Designing a minibinder against a putative Planktothrix transposase

A phenylalanine on one of the target's helices makes a useful landmark. In the starting model, its ring lies against a phenylalanine, an isoleucine and an aspartate of the binder. The target is a putative transposase from Planktothrix, possibly just one domain of it, and the binder is a helical protein of 91 residues.

Target sequence: MKRQWEPEELIEQFTLTEAERTLLANKTGASRLGFAVLLKCFCQDAQFPVKKQEIPKSVISYIARQVEVSPSEWHHYSESFNFKESR

Starting binder: QSEEERRRKRAKIMAALERLFARALRKIRRFVRQGNLEGLRMPLFFIHDIRESVERQPDSERTRRLKRAIDVEYSKAKKVIRKLAKKEKAQ

Predicted complex (target, then binder):
Amino acid sequence: MKRQWEPEELIEQFTLTEAERTLLANKTGASRLGFAVLLKCFCQDAQFPVKKQEIPKSVISYIARQVEVSPSEWHHYSESFNFKESR
Amino acid sequence: QSEEERRRKRAKIMAALERLFARALRKIRRFVRQGNLEGLRMPLFFIHDIRESVERQPDSERTRRLKRAIDVEYSKAKKVIRKLAKKEKAQ
């Protein structure tokens, strides 16, 4: 994923559609932000491979505004990716 | 408002969840072929979240079928992760 996005690119690639917002209706907090991010980055845009598993802050912030969740909740959601032990 | 409209809306949600699972599964299979352990984490979390969304839909043959498909693929991917992790340590 490229590291910097122009505002027009963010609007074009990372704006949630009405259908996508419906899928988020029952999600809150970290789950809401995390699902929205993964939805836009991994499954809806097949032309957008994630090489480093890192998603730029500008993308996170743009999606966070749309779902009305603090961008910091992405940290909480993504922490669960990093486990060698359950917890 | 009408029962018919609610059924159509639920059907659209299920179709969307099915499509999202199919796309996530393609990425899982790609990372498995590449031997990319780190690449599997996000797609696995995503299909888990899809499963949670399916669980909130009214129970039906369609929801049970999708949940079973997700569970099968999740289990298969977890086995691959264990196998790849052992291979890395053995080398």
């Amino acid at each position: 994923m490229k590291r910097q996005w122009e505002p027009e690119e963010l609007i074009e690639q990372f704006t949630l559609t009405e259908a996508e917002r419906t899928l988020l209706a029952n999600k809150t907090g970290a789950s809401r932000l995390g699902f929205a991010v993964l939805l836009k980055c991994f499954c809806q845009d097949a032309q957008f491979p994630v090489k480093k598993q890192e998603i730029p802050k500008s993308v996170i912030s743009y999606i966070a505004r749309q779902v009305e969740v603090s961008p910091s909740e992405w940290h909480h959601y993504s922490e669960s990716f990093n486990f060698k032990e359950s917890r | 408002q009408s029962e018919e409209e609610r059924r159509r809306k639920r059907a659209k949600i299920m179709a969307a969840l099915e499509r999202l699972f199919a796309r996530a599964l393609r990425k899982i299979r790609r990372f498995v072929r590449q031997g990319n352990l780190e690449g599997l984490r996000m797609p696995l979390f995503f299909i888990h979240d899809i499963r949670e969304s399916v669980e909130r839909q009214p129970d039906s043959e369609r929801t049970r079928r999708l949940k079973r498909a997700i569970d099968v693929e999740y289990s298969k991917a977890k086995k691959v992760i264990r196998k790849l992790a052992k291979k890395e340590k053995a080398q």

The landmark is target F35, and the binder meets the surface around it with its first and second helices. Every structure and every effect on binding described here is computed, not measured. Each design is made from the best one so far, called the parent, and is compared with it.

The first design carries K9Y and is predicted to bind more tightly. In the binder's first helix, K9 only grazes target T22, whereas the tyrosine packs against it. A broad ring probably covers the threonine better than a flexible lysine does. This design becomes the parent.

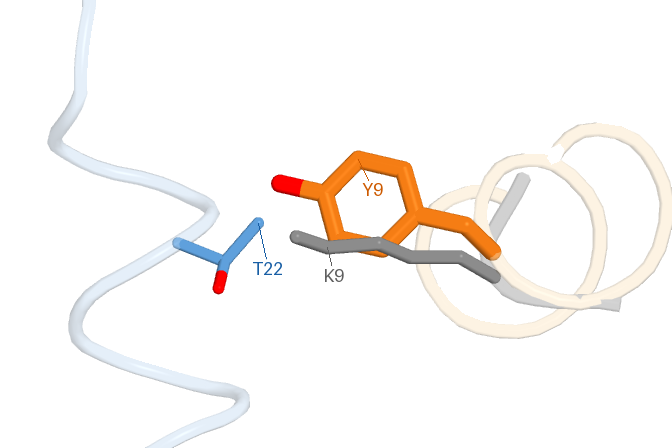
K9Y beside target T22, with the old side chain in gray, the new one in orange and the target's residues in blue. Only one of the repeated predictions is pictured each time, with dashes for its possible hydrogen bonds; the text follows the consensus of the predictions, so the two can differ.

F45H, in the second helix, is predicted to be harmless but no help. Binder F45 rests on target Y77, S80 and F81. Histidine keeps Y77 and F81, and the binder shifts, trading some contacts elsewhere. A smaller, more polar ring seems adequate beside these aromatics. The parent is unchanged.

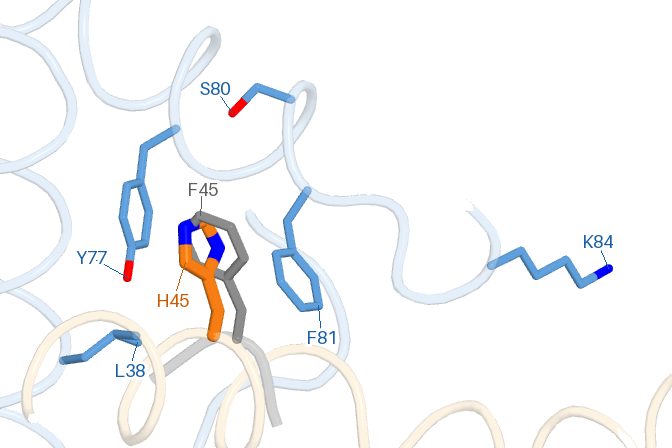
F45H with target Y77, S80 and F81.

Together, F46I and D71N are predicted to diminish binding sharply. Binder F46, in the second helix, lies against target F35, L38, L39 and F42, while D71, in the third, makes no lasting contact. The model cannot place the edited binder with confidence. Removing a large ring from a hydrophobic patch is the likelier cause, though the edits are not tested separately.

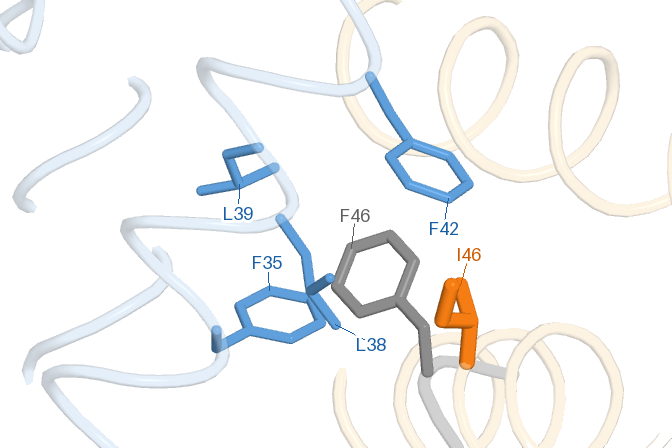
F46I with target F35, L38, L39 and F42.

With P43K, the binder is far less likely to bind, by the model. The proline sits in the second helix against target F42 and F48, and with lysine no reliable docking emerges. A long, charged side chain is plausibly a poor substitute for a compact nonpolar ring here.

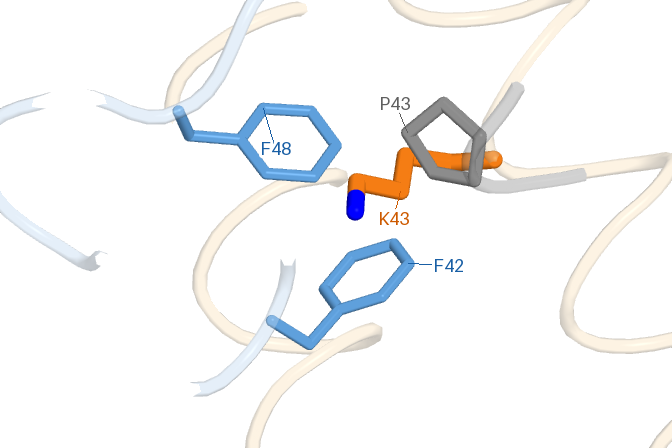
P43K near target F42 and F48, with the variant laid onto the parent's pose.

I13T leaves predicted binding about where it was. The isoleucine, in the first helix, packs against target T22, and the smaller threonine just brushes T22 and L23. That packing apparently contributes little, and the parent keeps its isoleucine.

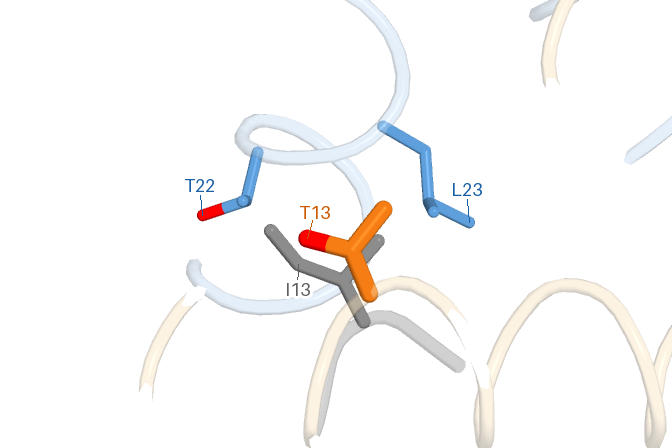
I13T with target T22 and L23.

L20Y is predicted to diminish binding. Binder L20, in the first helix, contacts target F35 and L39. Tyrosine keeps L39, reaches C43 and hydrogen-bonds to target E20, but it gives up F35, and binder A16 loses target L23. The new hydrogen bond may not repay the disturbance to the hydrophobic packing.

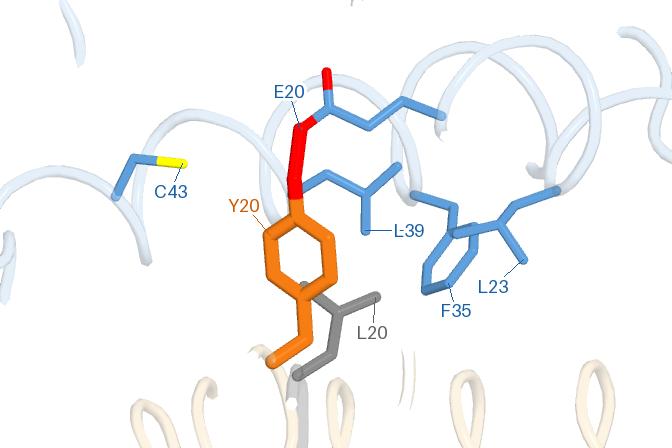
L20Y with target E20, F35, L39 and C43.

For R41H, the model predicts no real change in binding. The arginine, in the second helix, makes only glancing contact with target F81 and N82, and histidine likewise skims F81. In this parent there seems to be little to lose at the position. The edit is not kept.

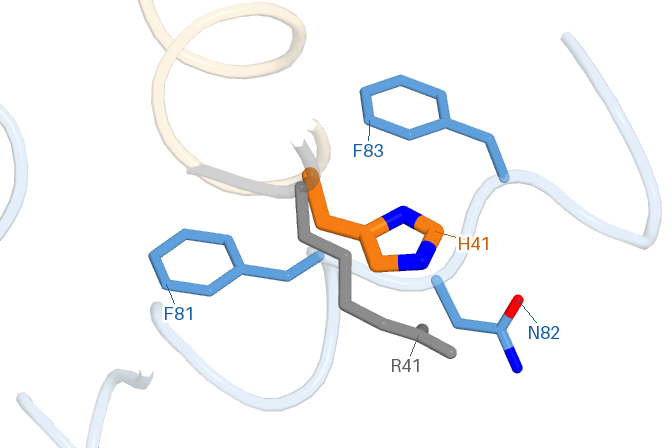
R41H with target F81, N82 and F83.

The design with R56D is predicted to bind more weakly. Binder R56, in the second helix, lies near the like charge of target K27. Aspartate removes that pairing and hydrogen-bonds to target N26, which looks favorable locally. Elsewhere, however, binder L20, A24 and F31 lose their contacts with target F35, F42 and V50, respectively, and those losses may outweigh the gain.

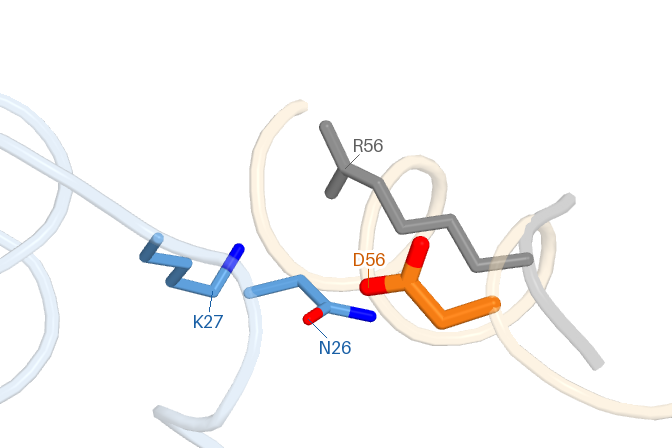
R56D with target N26 and K27.

D49G is predicted to boost binding. The aspartate, in the second helix, lies against target F35 and hydrogen-bonds to Y77. With glycine, the backbone hydrogen-bonds to target K27 and the binder shifts. Binder A24 gains target F48, and binder Y9 and K27 hydrogen-bond to target T22 and the A46 backbone, although some other contacts are lost. Glycine usually destabilizes a helix, but taking a charge away from the F35 ring and making room may matter more here. The parent now carries K9Y and D49G.

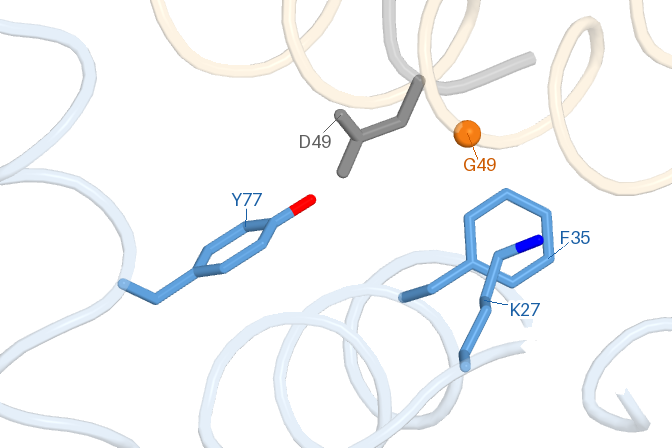
D49G with target K27, F35 and Y77.

R41F is predicted to be very harmful. In the new parent, binder R41 packs against target F81, while the phenylalanine contacts F83 instead. This exchange hardly explains so large an effect. Since histidine was tolerated in the previous parent, the position may prefer a polar side chain.

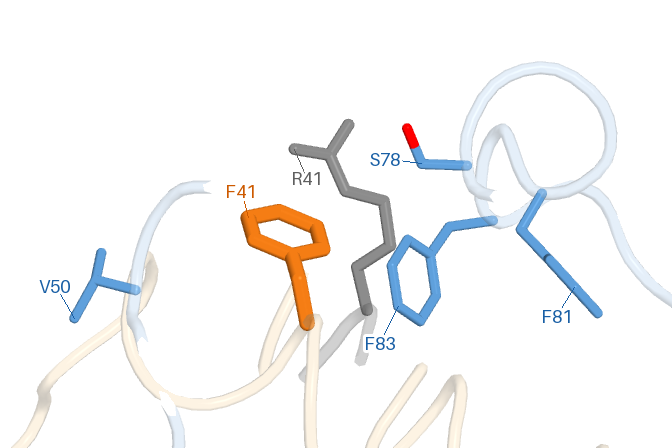
R41F with target S78, F81 and F83.

A binder carrying P43V is predicted to bind much more weakly. Valine touches target F48 just as proline does, but the binder moves, and its Y9 and I13 lose target T22 while its A24 loses F48. With both lysine and valine faring badly, charge cannot be the whole story. Proline's particular shape, or its constraint on the backbone, probably helps seat the helix.

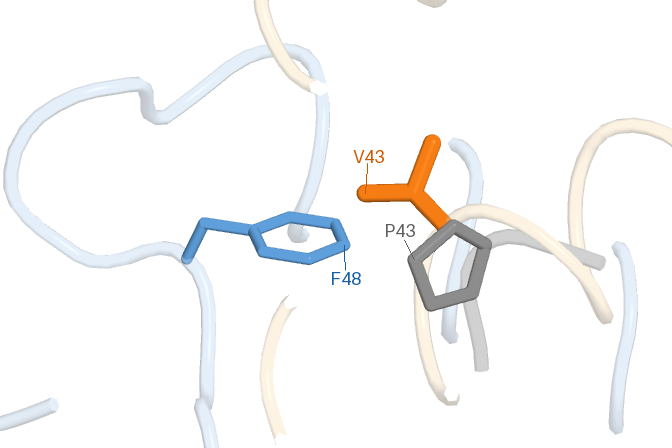
P43V with target F48.

The pair Y9R and E52D is predicted to diminish binding. Arginine at binder position 9 loses the tyrosine's hydrogen bond and only grazes target T22, much as the original lysine did. In the second helix, E52 has slight contact with target K27, and D52 forms a salt bridge with it. Losing the tyrosine could explain the result, but the two effects cannot be separated.

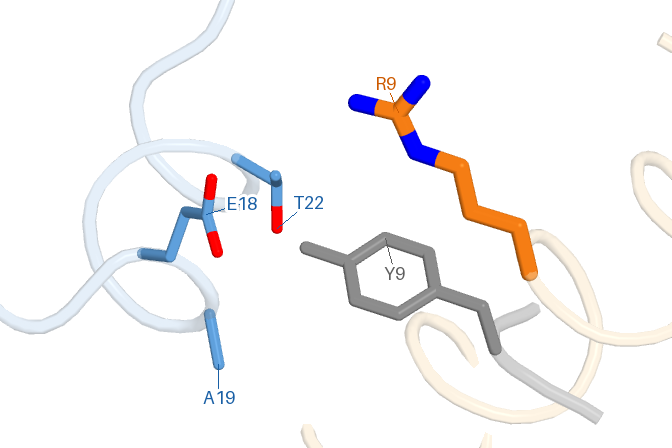
Y9R with target E18, A19 and T22.

E52K makes the design less likely to bind, by the model. The light contact between binder E52 and target K27 gives way to a backbone hydrogen bond with target N26. The edit also puts a positive charge near the target's lysine, which may cost more than that bond supplies.

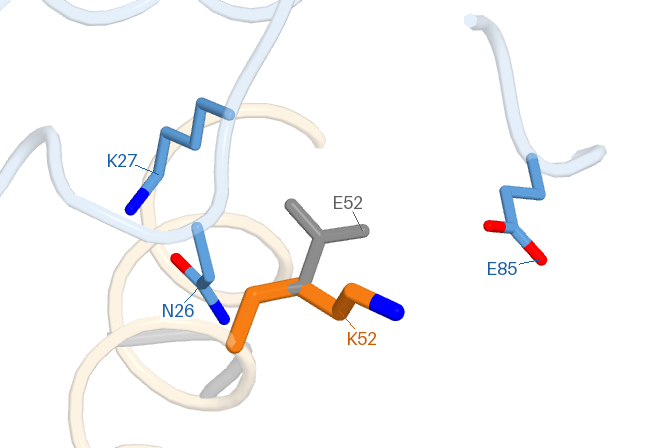
E52K with target N26 and K27.

A24L is predicted to diminish binding greatly. Binder A24, in the first helix, fits against target F42 and F48. Leucine touches the same rings, but the binder shifts, and its Y9, R23 and S53 lose their hydrogen bonds to the target. The space seems sized for a methyl group, so extra bulk displaces the binder even though it is hydrophobic.

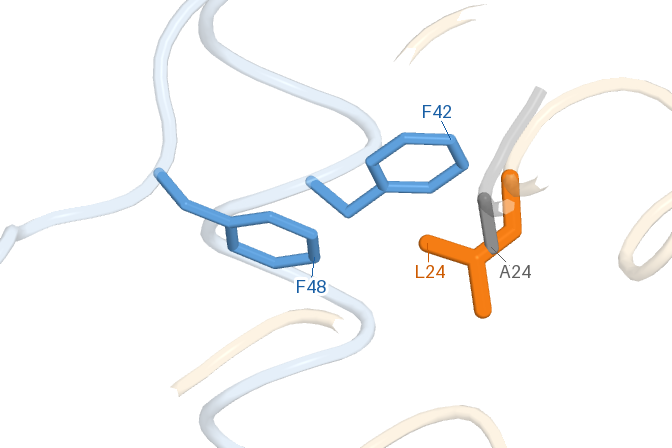
A24L with target F42 and F48.

Combining F45I with I81L gives a design predicted to bind more weakly. Isoleucine at binder position 45 keeps target Y77 and F81 and adds S78. In the third helix, binder I81 contacts target F83, whereas leucine makes no consistent contact. The cost could come from the missing ring at 45, the lost packing at 81, or both.

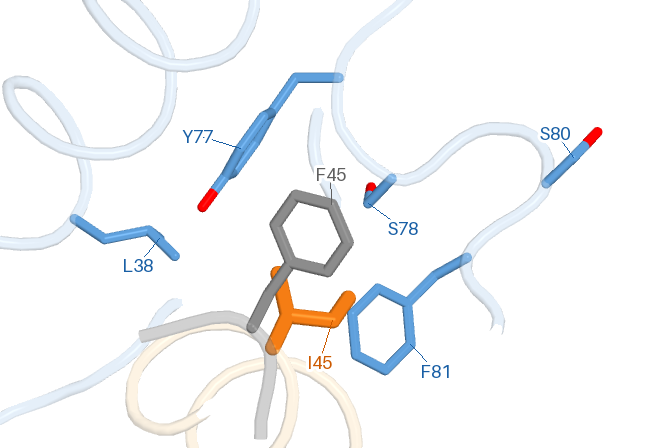
F45I with target Y77, S78 and F81.

R23L is predicted to be strongly harmful. Binder R23, in the first helix, lies along target F42 and hydrogen-bonds to its backbone. Leucine keeps the packing but cannot make that bond, and neighboring binder A24 loses F42 as well. Arginine seems to suit this spot by offering both a nonpolar stem and a polar tip.

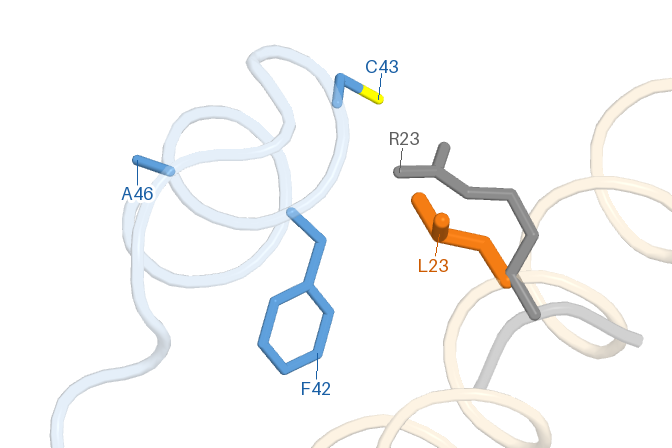
R23L with target F42, C43 and A46.

By the model, I50N leaves the design far less likely to bind. Binder I50, in the second helix, packs against target F35, and with asparagine the binder has no dependable position on the target. An amide probably gains too little against that ring to pay for leaving water.

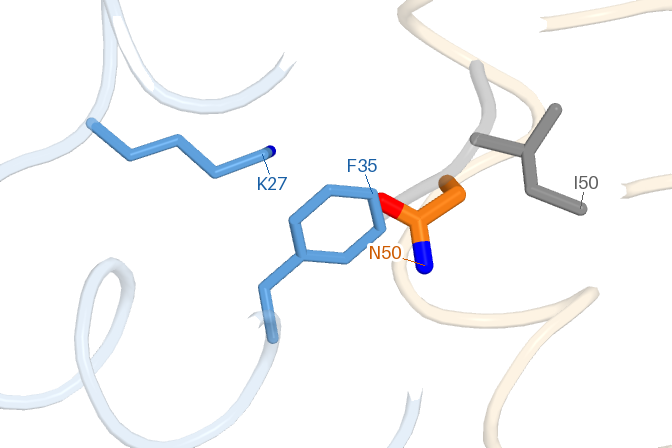
I50N with target K27 and F35.

A16Y and F45H together are predicted to be helpful. In the parent, binder A16 in the first helix has no stable contact, while tyrosine reaches target A19 and L23. Histidine at binder position 45 keeps the phenylalanine's contacts with target Y77 and F81. F45H alone made little difference in an earlier parent, which points to the tyrosine's added packing, but A16Y is never tested by itself. Both edits are kept.

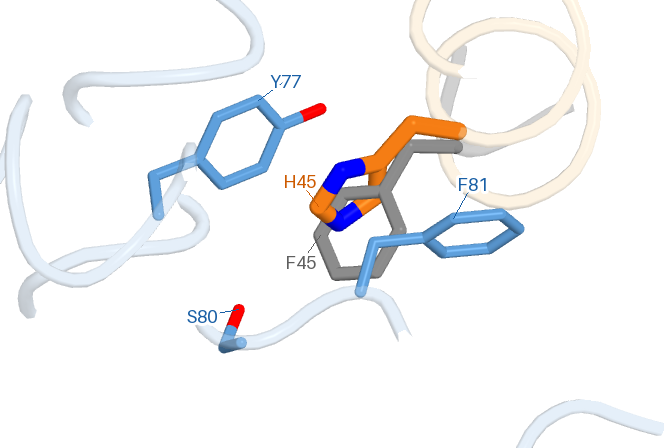
F45H with target Y77, S80 and F81.

This last design is the best overall. It carries K9Y, A16Y, F45H and D49G, has a confidently modelled interface, and is predicted to bind much more tightly than the starting binder.

Final binder: QSEEERRRYRAKIMAYLERLFARALRKIRRFVRQGNLEGLRMPLHFIHGIRESVERQPDSERTRRLKRAIDVEYSKAKKVIRKLAKKEKAQ

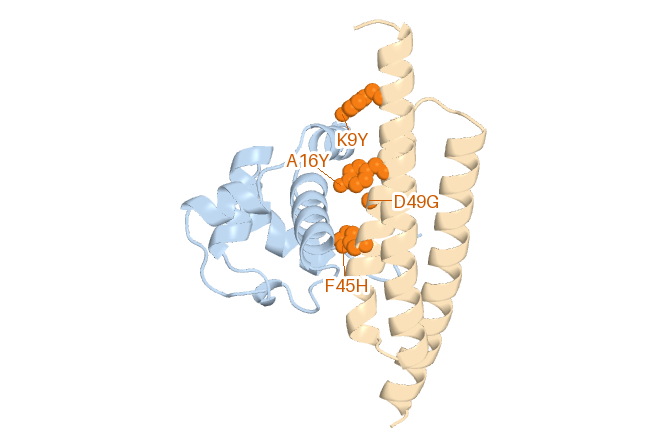
The final complex, with the target in pale blue, the binder in pale orange and the side chains that differ from the start as orange spheres.

The predictions favor a binder that covers the target's hydrophobic patch of F35, L38, L39, F42 and F48 with closely fitted side chains. On the binder, that means leucine at 20, a nonpolar residue such as isoleucine at 50 and, on less direct evidence, phenylalanine at 46. Against target F42 and F48, they favor a small alanine at binder position 24, proline at 43, and arginine at 23 to reach the F42 backbone. Glycine is preferred to aspartate at binder position 49.

Around this patch, the predictions favor tyrosine at binder position 9 against target T22, and probably at 16 against target A19 and L23. Either phenylalanine or histidine serves at binder position 45, beside target Y77 and F81. Near target N26 and K27, glutamate at binder position 52 and arginine at 56 are best retained, and position 41 is best kept polar.

The edits to avoid, by the model, add bulk where the fit is already close, put polar or charged groups into the hydrophobic patch, replace the proline, or strip away the polar tip that bonds to the target's backbone. A new hydrogen bond or salt bridge is no guarantee of tighter predicted binding, so each edit has to be judged by what happens across the whole interface.